The site on this target, a glycoside hydrolase family protein from Burkholderiaceae, posed a mixed chemical problem. Its largely helical surface placed leucines and other nonpolar side chains beside exposed carboxylates, so a binder had to cover hydrocarbon without leaving nearby charges unpartnered. The binder was a 125-residue nanobody. All structures were predictions, and the effect of each mutation was computed by comparing modelled interfaces, not measured.

Target sequence: MNITLLEAELRRDEGTKYSPYIDSTGNQTIGVGRNMKANPIPKDWTFPLTDAQVNQLLAEDIQTACASLDRFLPWATAR

Starting nanobody: QVQLVESGGGLVQAGGSLRLACIASGRTSTILLMAWFRQAPGKEREFVAAIKWNNDRTYYGESVKGRFTISRDNAKNTVYLQMNRLKPEDTAVYFCAAVTARRNLSPDLEKFDFWGQGTQVTVSS

Co-folded model of the target and the binder:
């Protein structure tokens, strides 16, 4: 998996925001598509976020998504 | 947008082998996992095999373990299913499917977002 290309595609799809906004589905969002209710940011962070903070959130979300596939695949195989 | 095209299906005698290919095109850098499913007439779709894009970890359905092998080719955005010691009960339409990184990177990312048209495999006795 090419992480750099994946991150570029996600930034293209989601845009990059450095302060909270409400997306088209009504979810409070920041960074590259981070849903703040489902995945809160650290409480001591202030806005606007830095590029480093946005990059950290994106890397965490990619890692979480890849890891979650191991958890859900056994039930997918039962289908 | 990812497009998936299967190939390699056909008619084979029991005990024989086939190799399926699934070629991905479009926004392939968003792929997190690719899988094979199959569906026989009158039956529900069954998971066959999967491979994770980040670490090449593989998963197999119980009915195919030890006989089928999933693999991929980075250079060609292609996933293969090597099917050995084929049985009549392996007769089905085989579908390639992909999980892609999408909006919000939520748990719903485990859903298979894109599917191929399928390729028929027929195993005769």
């Amino acid at each position: 998996m090419n992480i750099t290309l994946l991150e570029a595609e996600l930034r293209r799809d989601e845009g990059t925001k450095y302060s909270p906004y409400i997306d088209s589905t009504g979810n409070q969002t920041i960074g590259v598509g981070r849903n703040m209710k489902a995945n809160p940011i650290p409480k001591d962070w202030t806005f606007p976020l830095t590029d480093a903070q946005v990059n950290q959130l994106l890397a965490e979300d990619i890692q979480t998504a890849c890891a979650s596939l191991d958890r859900f695949l056994p039930w997918a195989t039962a289908r | 947008q990812v497009q998936l095209v299967e190939s390699g299906g056909g008619l084979v005698q029991a005990g024989g082998s086939l190799r399926l290919a699934c070629i991905a095109s479009g926004r392939t850098s968003t792929i997190l996992l690719m899988a094979w499913f199959r569906q026989a007439p009158g039956k529900e779709r069954e998971f066959v095999a999967a491979i994770k894009w980040n670490n090449d970890r593989t998963y197999y359905g119980e009915s195919v373990k030890g006989r089928f092998t999933i693999s991929r080719d980075n250079a060609k955005n292609t996933v293969y299913l090597q099917m050995n010691r084929l049985k009549p009960e392996d007769t089905a339409v085989y579908f390639c499917a992909a999980v892609t990184a999408r909006r919000n990177l939520s748990p719903d990312l485990e859903k298979f977002d894109f599917w191929g048209q399928g390729t028929q495999v027929t195993v005769s006795s």

Residues were numbered sequentially along each chain, not by an antibody scheme. In the starting model, Arg27 of the nanobody's CDR1 loop formed salt bridges with target Glu9 and Asp13. Lys52, Arg57 and Tyr59 of CDR2 converged on target Asp70, while CDR3 reached from target Glu14 to Phe72. Each candidate was made from the running best, initially this design, and compared with it.

The first candidate, Y59W in CDR2, was a poorer predicted binder. Tyr59 had donated a hydrogen bond to target Asp70 and rested against Leu73, whereas tryptophan lay on target Pro74 and kept neither contact. The larger ring probably could not replace a hydroxyl positioned to meet the carboxylate.

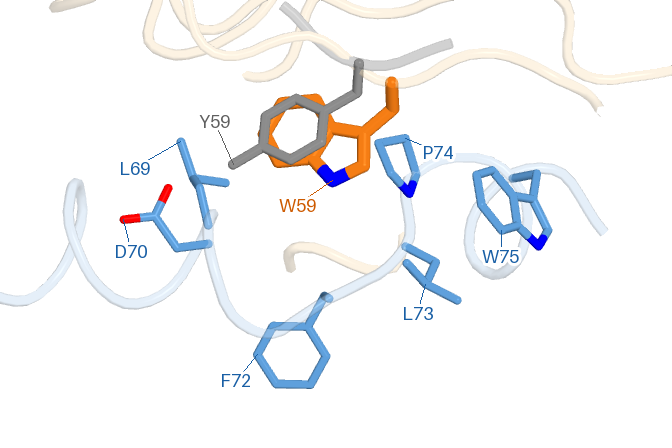
Y59W near target Asp70, Leu73 and Pro74, with the old side chain gray, the new one orange and target residues blue. Each close-up shows one of several predicted models, with close polar atoms joined by dashes; the description keeps to bonds found in a majority of the models.

M34S/E110L increased predicted affinity and became the running best. In CDR3, Glu110 had touched target Phe72; the leucine instead settled against target Ala65 and Leu69, and binder Pro107 gained contact with target Ser68. Position 34 in CDR1 had no stable contact in either form. Matching hydrocarbon to a nonpolar patch was the likelier source of the gain, although the mutations were not separated.

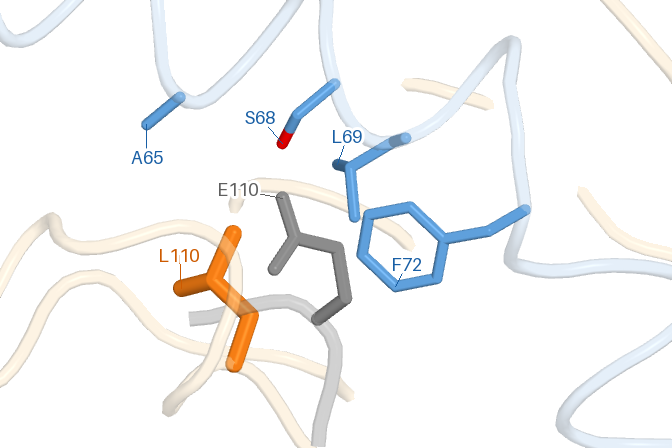
E110L beside target Ala65, Ser68, Leu69 and Phe72.

L32Y/N104Y was predicted to impair binding severely, and the complex could not be modelled with confidence. Leu32 in CDR1 had grazed target Leu6, Leu69 and their neighbors, and Asn104 in CDR3 had lightly touched target Glu14. The aromatic rings may have been too bulky, but without a reliable pose neither could be blamed.

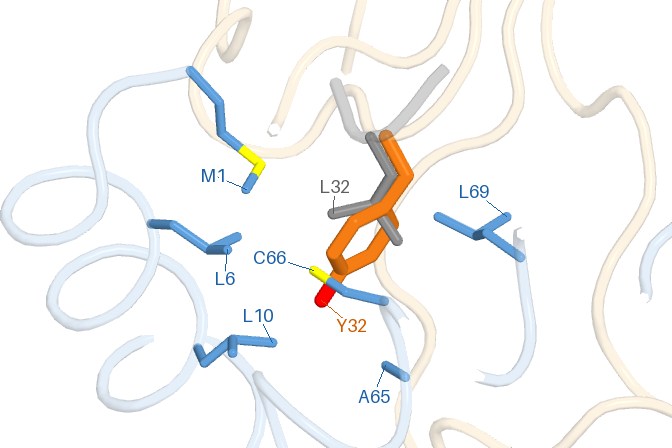
L32Y among target Met1, Leu6, Cys66 and Leu69.

With S29H/F112L, predicted affinity decreased. Histidine in CDR1 kept the serine's contact with target Leu5 and added a hydrogen bond to Glu9. In CDR3, replacing Phe112 with leucine exchanged contact with target Leu73 for contact with Trp75. Losing the aromatic ring may have outweighed the new hydrogen bond.

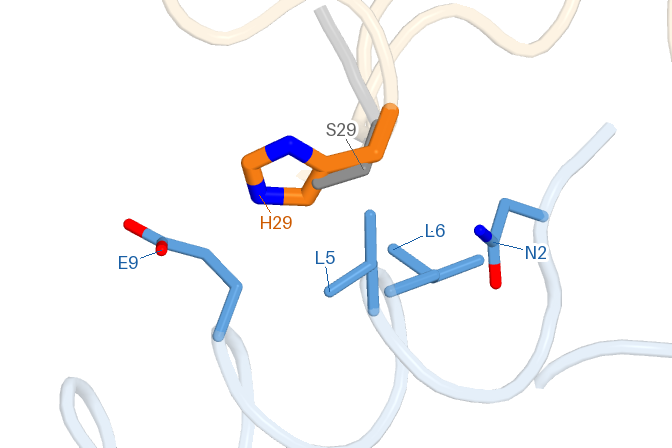
S29H next to target Leu5 and Glu9.

W53F/L110G was predicted to destabilize the complex. The backbone of Trp53 in CDR2 had hydrogen-bonded to that of target Met1, which phenylalanine only brushed. Glycine at binder position 110 gave up the leucine's contacts with target Ala65 and Leu69, leaving a faint one with Phe72. Either loss could have accounted for the result.

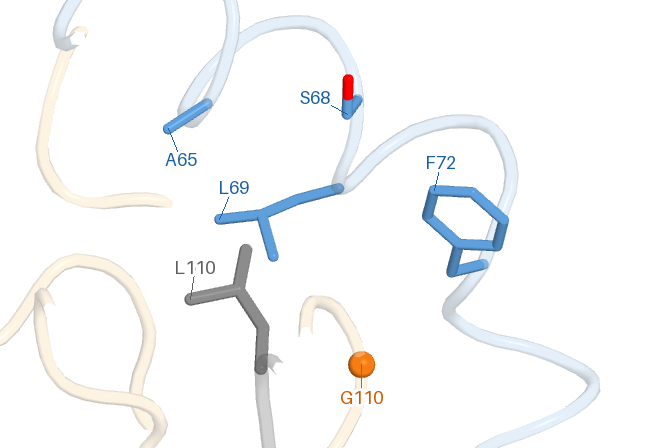
L110G opposite target Ala65, Leu69 and Phe72.

K52S, in CDR2, was expected to hurt binding. Lys52 had formed a salt bridge with target Asp70 and a hydrogen bond to the backbone of Cys66, while serine made only marginal contact with target Leu69. New nonpolar contacts elsewhere did not compensate, suggesting that the lysine's reach and charge mattered.

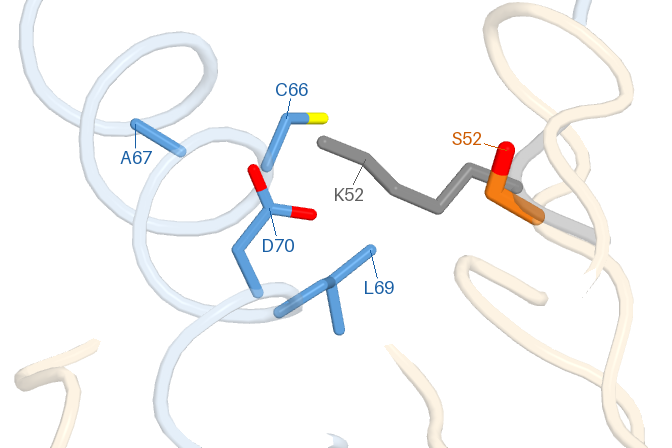
K52S near target Cys66, Leu69 and Asp70.

Y59S/L105N produced a large decrease in predicted affinity. Ser59 touched target Leu73 but lost the tyrosine's hydrogen bond to Asp70. Leu105 in CDR3 had covered target Leu10, Asp61, Ile62 and Ala65, where asparagine held no lasting contact. A polar anchor and a hydrophobic one were thus removed together, and their shares could not be assigned.

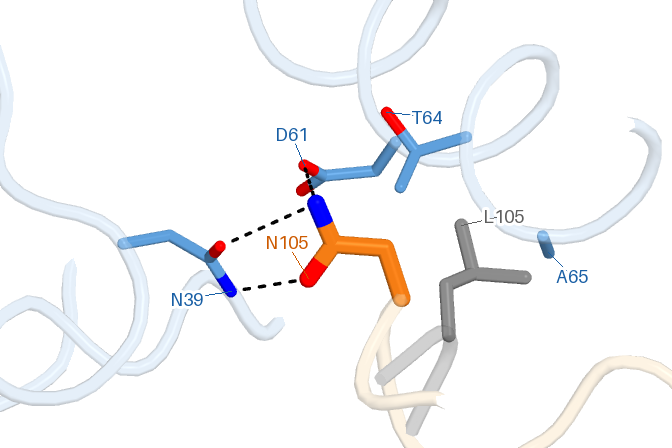
L105N near target Asp61, Thr64 and Ala65, with the old binder laid onto the new pose.

A101S, in CDR3, gave a much poorer predicted binder. Alanine and serine both just reached target Leu6 and Leu10, so the contacts did not explain the size of the effect. One possibility was that the hydroxyl lost its water in a nonpolar environment without finding a hydrogen-bond partner.

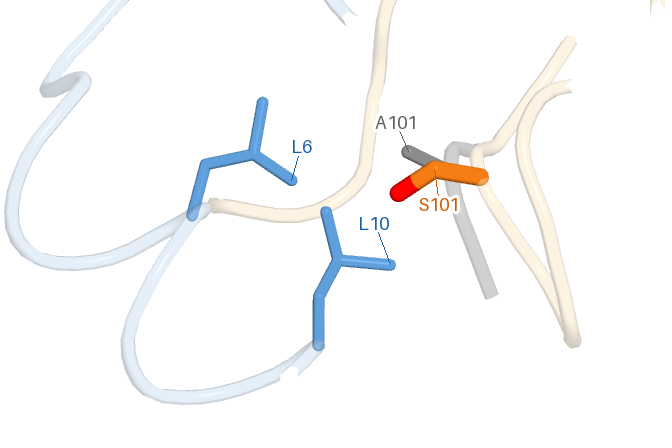
A101S facing target Leu6 and Leu10.

R103K/F112S, both in CDR3, was predicted to impair binding. Lysine retained the arginine's contact with target Glu14, but Ser112 lost the phenylalanine's hold on target Leu73. The pose shifted, and binder Leu105 and Pro107 parted from target Ile62 and Ser68, respectively. Removing the ring was the more drastic chemical change, though this pair did not isolate it.

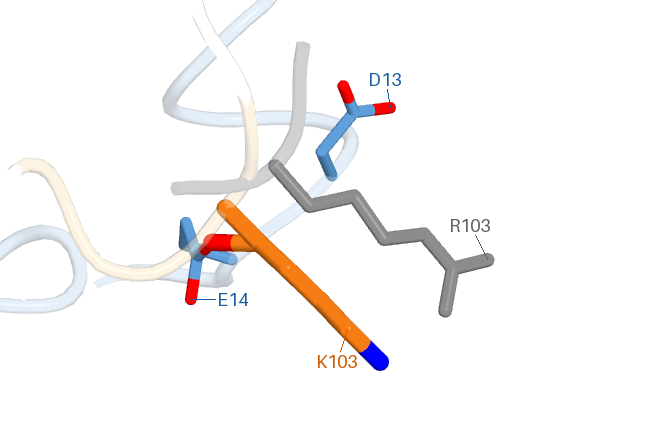
R103K beside target Asp13 and Glu14.

I31V/R103E decreased predicted affinity. Position 31 in CDR1 skimmed target Met1 with either side chain. Glu103 touched target Asp13 and brought a negative charge close to Glu14, where the arginine had rested. Repulsion at this acidic patch was the most plausible explanation.

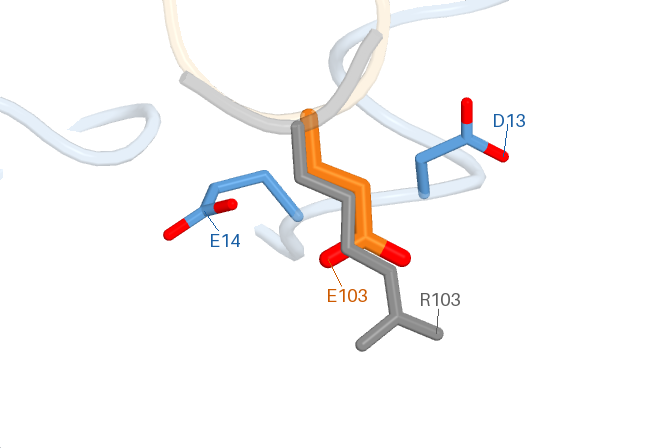
R103E near target Asp13 and Glu14.

L33A/A101M was predicted to stabilize the complex and was carried forward as the running best. Met101 extended onto target Leu10, Ile62 and Ala65, where alanine had made little contact, while binder Leu105 withdrew from target Leu10, Asp61 and Ile62. In CDR1, Ala33 kept target Leu69 but released Leu73, which binder Ala50 now touched, and framework Phe47 met target Ala76 and Thr77. The flexible, nonpolar methionine plausibly filled a hydrophobic recess, but the gain belonged to the pair.

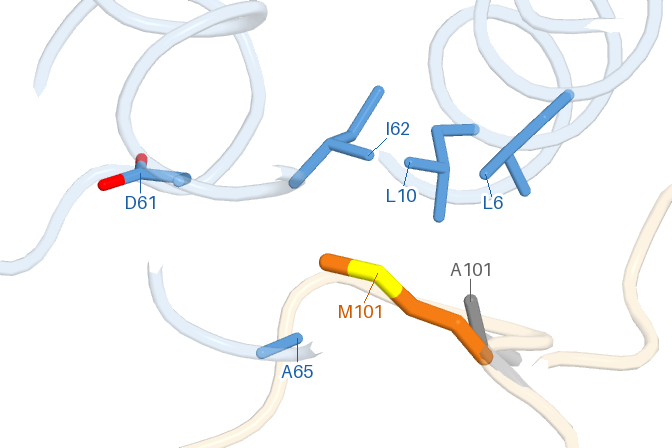
A101M among target Leu6, Leu10, Ile62 and Ala65.

K52N/R57H was expected to hurt binding substantially. Both CDR2 residues had formed salt bridges with target Asp70; their replacements offered hydrogen bonds instead, as did binder Asn55. Lys52's bond to the target Cys66 backbone disappeared, along with hydrogen bonds that binder Asn104 had by then formed with target Glu14 and Asp61. Neutral donors appeared to be poor substitutes for positive charge around Asp70.

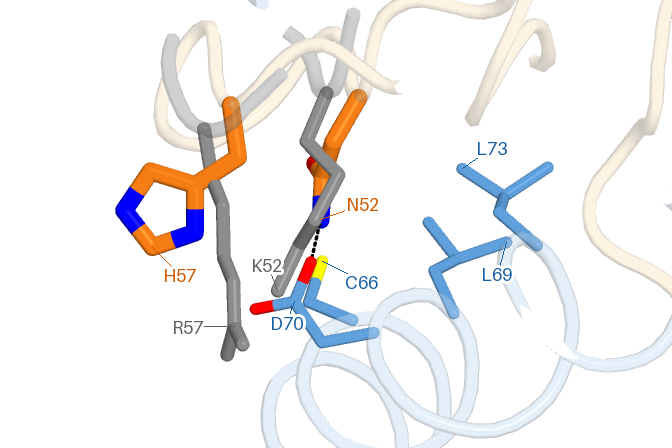
K52N/R57H around target Cys66, Leu69 and Asp70.

D108P, in CDR3, was predicted to improve binding and became the running best. Asp108 had made no persistent contact, whereas proline lay against target Thr64 and Ala65. Binder Ser106 gained a hydrogen bond to target Asn39, although binder Pro107 left target Ser68. Proline may have helped by adding nonpolar surface, stiffening the loop or removing a negative charge from the edge of an acidic site.

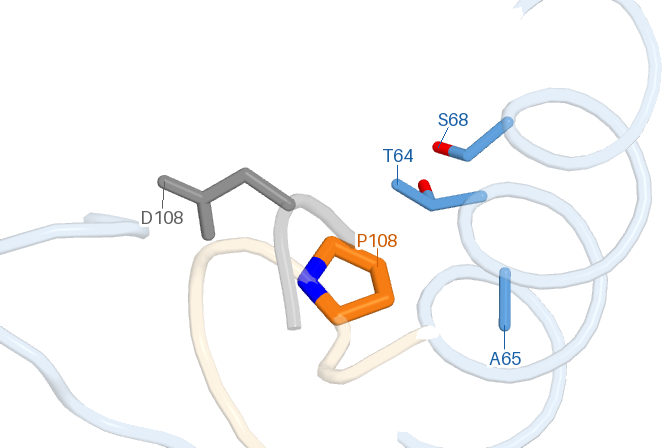
D108P beside target Thr64, Ala65 and Ser68, with the old binder laid onto the new pose.

For V99W/N104F, both in CDR3, predicted affinity decreased sharply. Asn104 had hydrogen-bonded to target Glu14, Asp61 and the backbone of Val32, and phenylalanine kept only a contact with Asp61. Trp99 added target Phe72 to the valine's contact with Leu69, but binder Leu110 lost target Ser68 and Leu69, and binder Pro108 lost target Ala65. Both the broken polar network and crowding by tryptophan could have contributed.

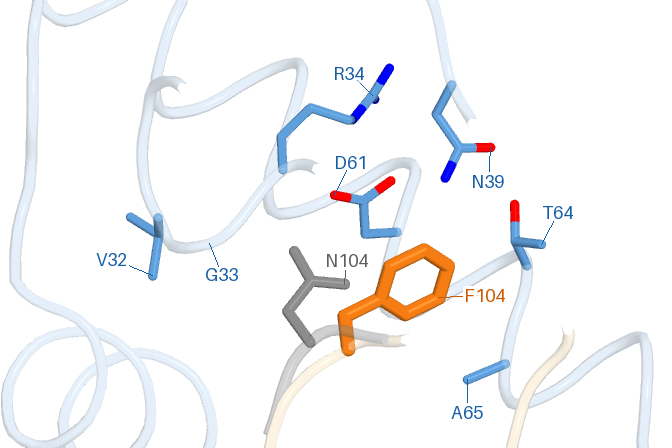
N104F among target Val32, Gly33 and Asp61.

M101Y was a poorer predicted binder. Tyrosine retained the methionine's contacts with target Leu10, Ile62 and Ala65 and added Asp61. However, binder Asn104 lost its backbone hydrogen bond to target Glu14, and binder Thr30 moved from target Glu9 to Leu6. The rigid ring probably displaced its neighbors. Together with the serine result, this suggested that the recess suited a flexible side chain without a hydroxyl.

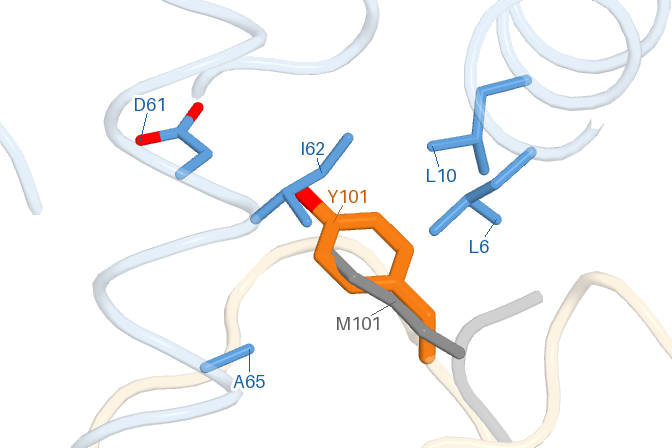
M101Y among target Leu10, Asp61, Ile62 and Ala65.

R103K alone left predicted affinity essentially unchanged, and the running best was retained. Arg103 had formed a salt bridge with target Glu14, while lysine only grazed Glu14 and Leu10. That bridge therefore seemed dispensable when the positive charge remained. The result also pointed to F112S as the cause of the earlier R103K/F112S decline, although the background differed.

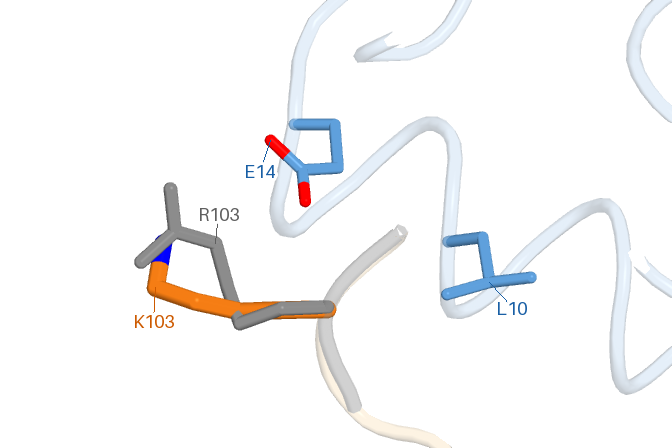
R103K near target Leu10 and Glu14.

V99I had no appreciable effect on predicted binding and was not adopted. Isoleucine kept the valine's contact with target Leu69 and also reached Phe72. The position evidently accommodated another methylene group, but the extra contact brought no computed benefit.

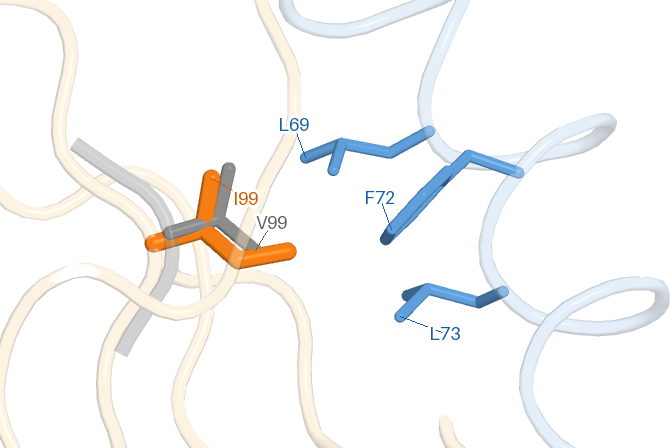
V99I beside target Leu69, Phe72 and Leu73.

The best design overall carried L33A/M34S/A101M/D108P/E110L. It was a far better predicted binder than the starting nanobody, and its interface was modelled with confidence.

Final nanobody: QVQLVESGGGLVQAGGSLRLACIASGRTSTILASAWFRQAPGKEREFVAAIKWNNDRTYYGESVKGRFTISRDNAKNTVYLQMNRLKPEDTAVYFCAAVTMRRNLSPPLLKFDFWGQGTQVTVSS

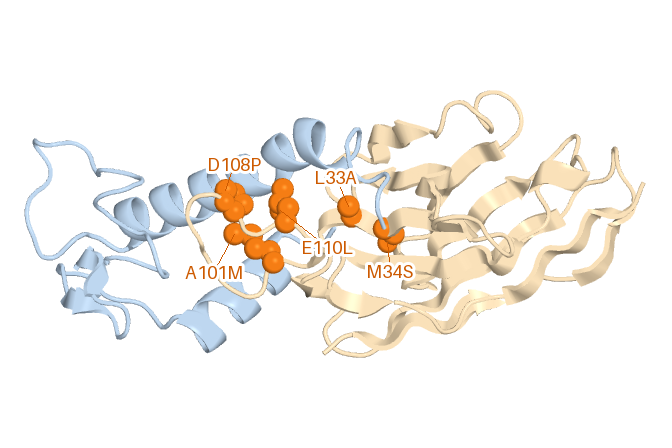
The final complex, with the target pale blue, the binder pale orange and side chains that differ from the start shown as orange spheres.

Overall, the predictions favored nonpolar coverage of the target's helices, flanked by well-matched polar groups. The preferred binder placed methionine at 101 against target Leu10, Ile62 and Ala65, proline at 108 against Thr64 and Ala65, and leucine at 110 against Ser68, Leu69 and Phe72. It also kept phenylalanine at 112 and valine or isoleucine at 99. Support for positions 110 and 112 came only from paired mutations.

Around target Asp70, the predictions favored the positive charges of binder Lys52 and Arg57 and the hydroxyl of Tyr59. Near target Glu14 and Asp61, they favored arginine or lysine at binder position 103 and a compact, hydrogen-bonding asparagine at 104. Binder Arg27 remained paired with target Glu9 and Asp13 but was never varied. The changes to avoid were removal of positive charge near target Asp70, serine or tyrosine at binder position 101 and tryptophan at 59. Less certainly, they included an acid at 103, a short polar residue at 105 and aromatic rings at 32, 99 or 104. Added contacts alone did not raise predicted affinity, particularly when they came at the expense of existing hydrogen bonds or salt bridges.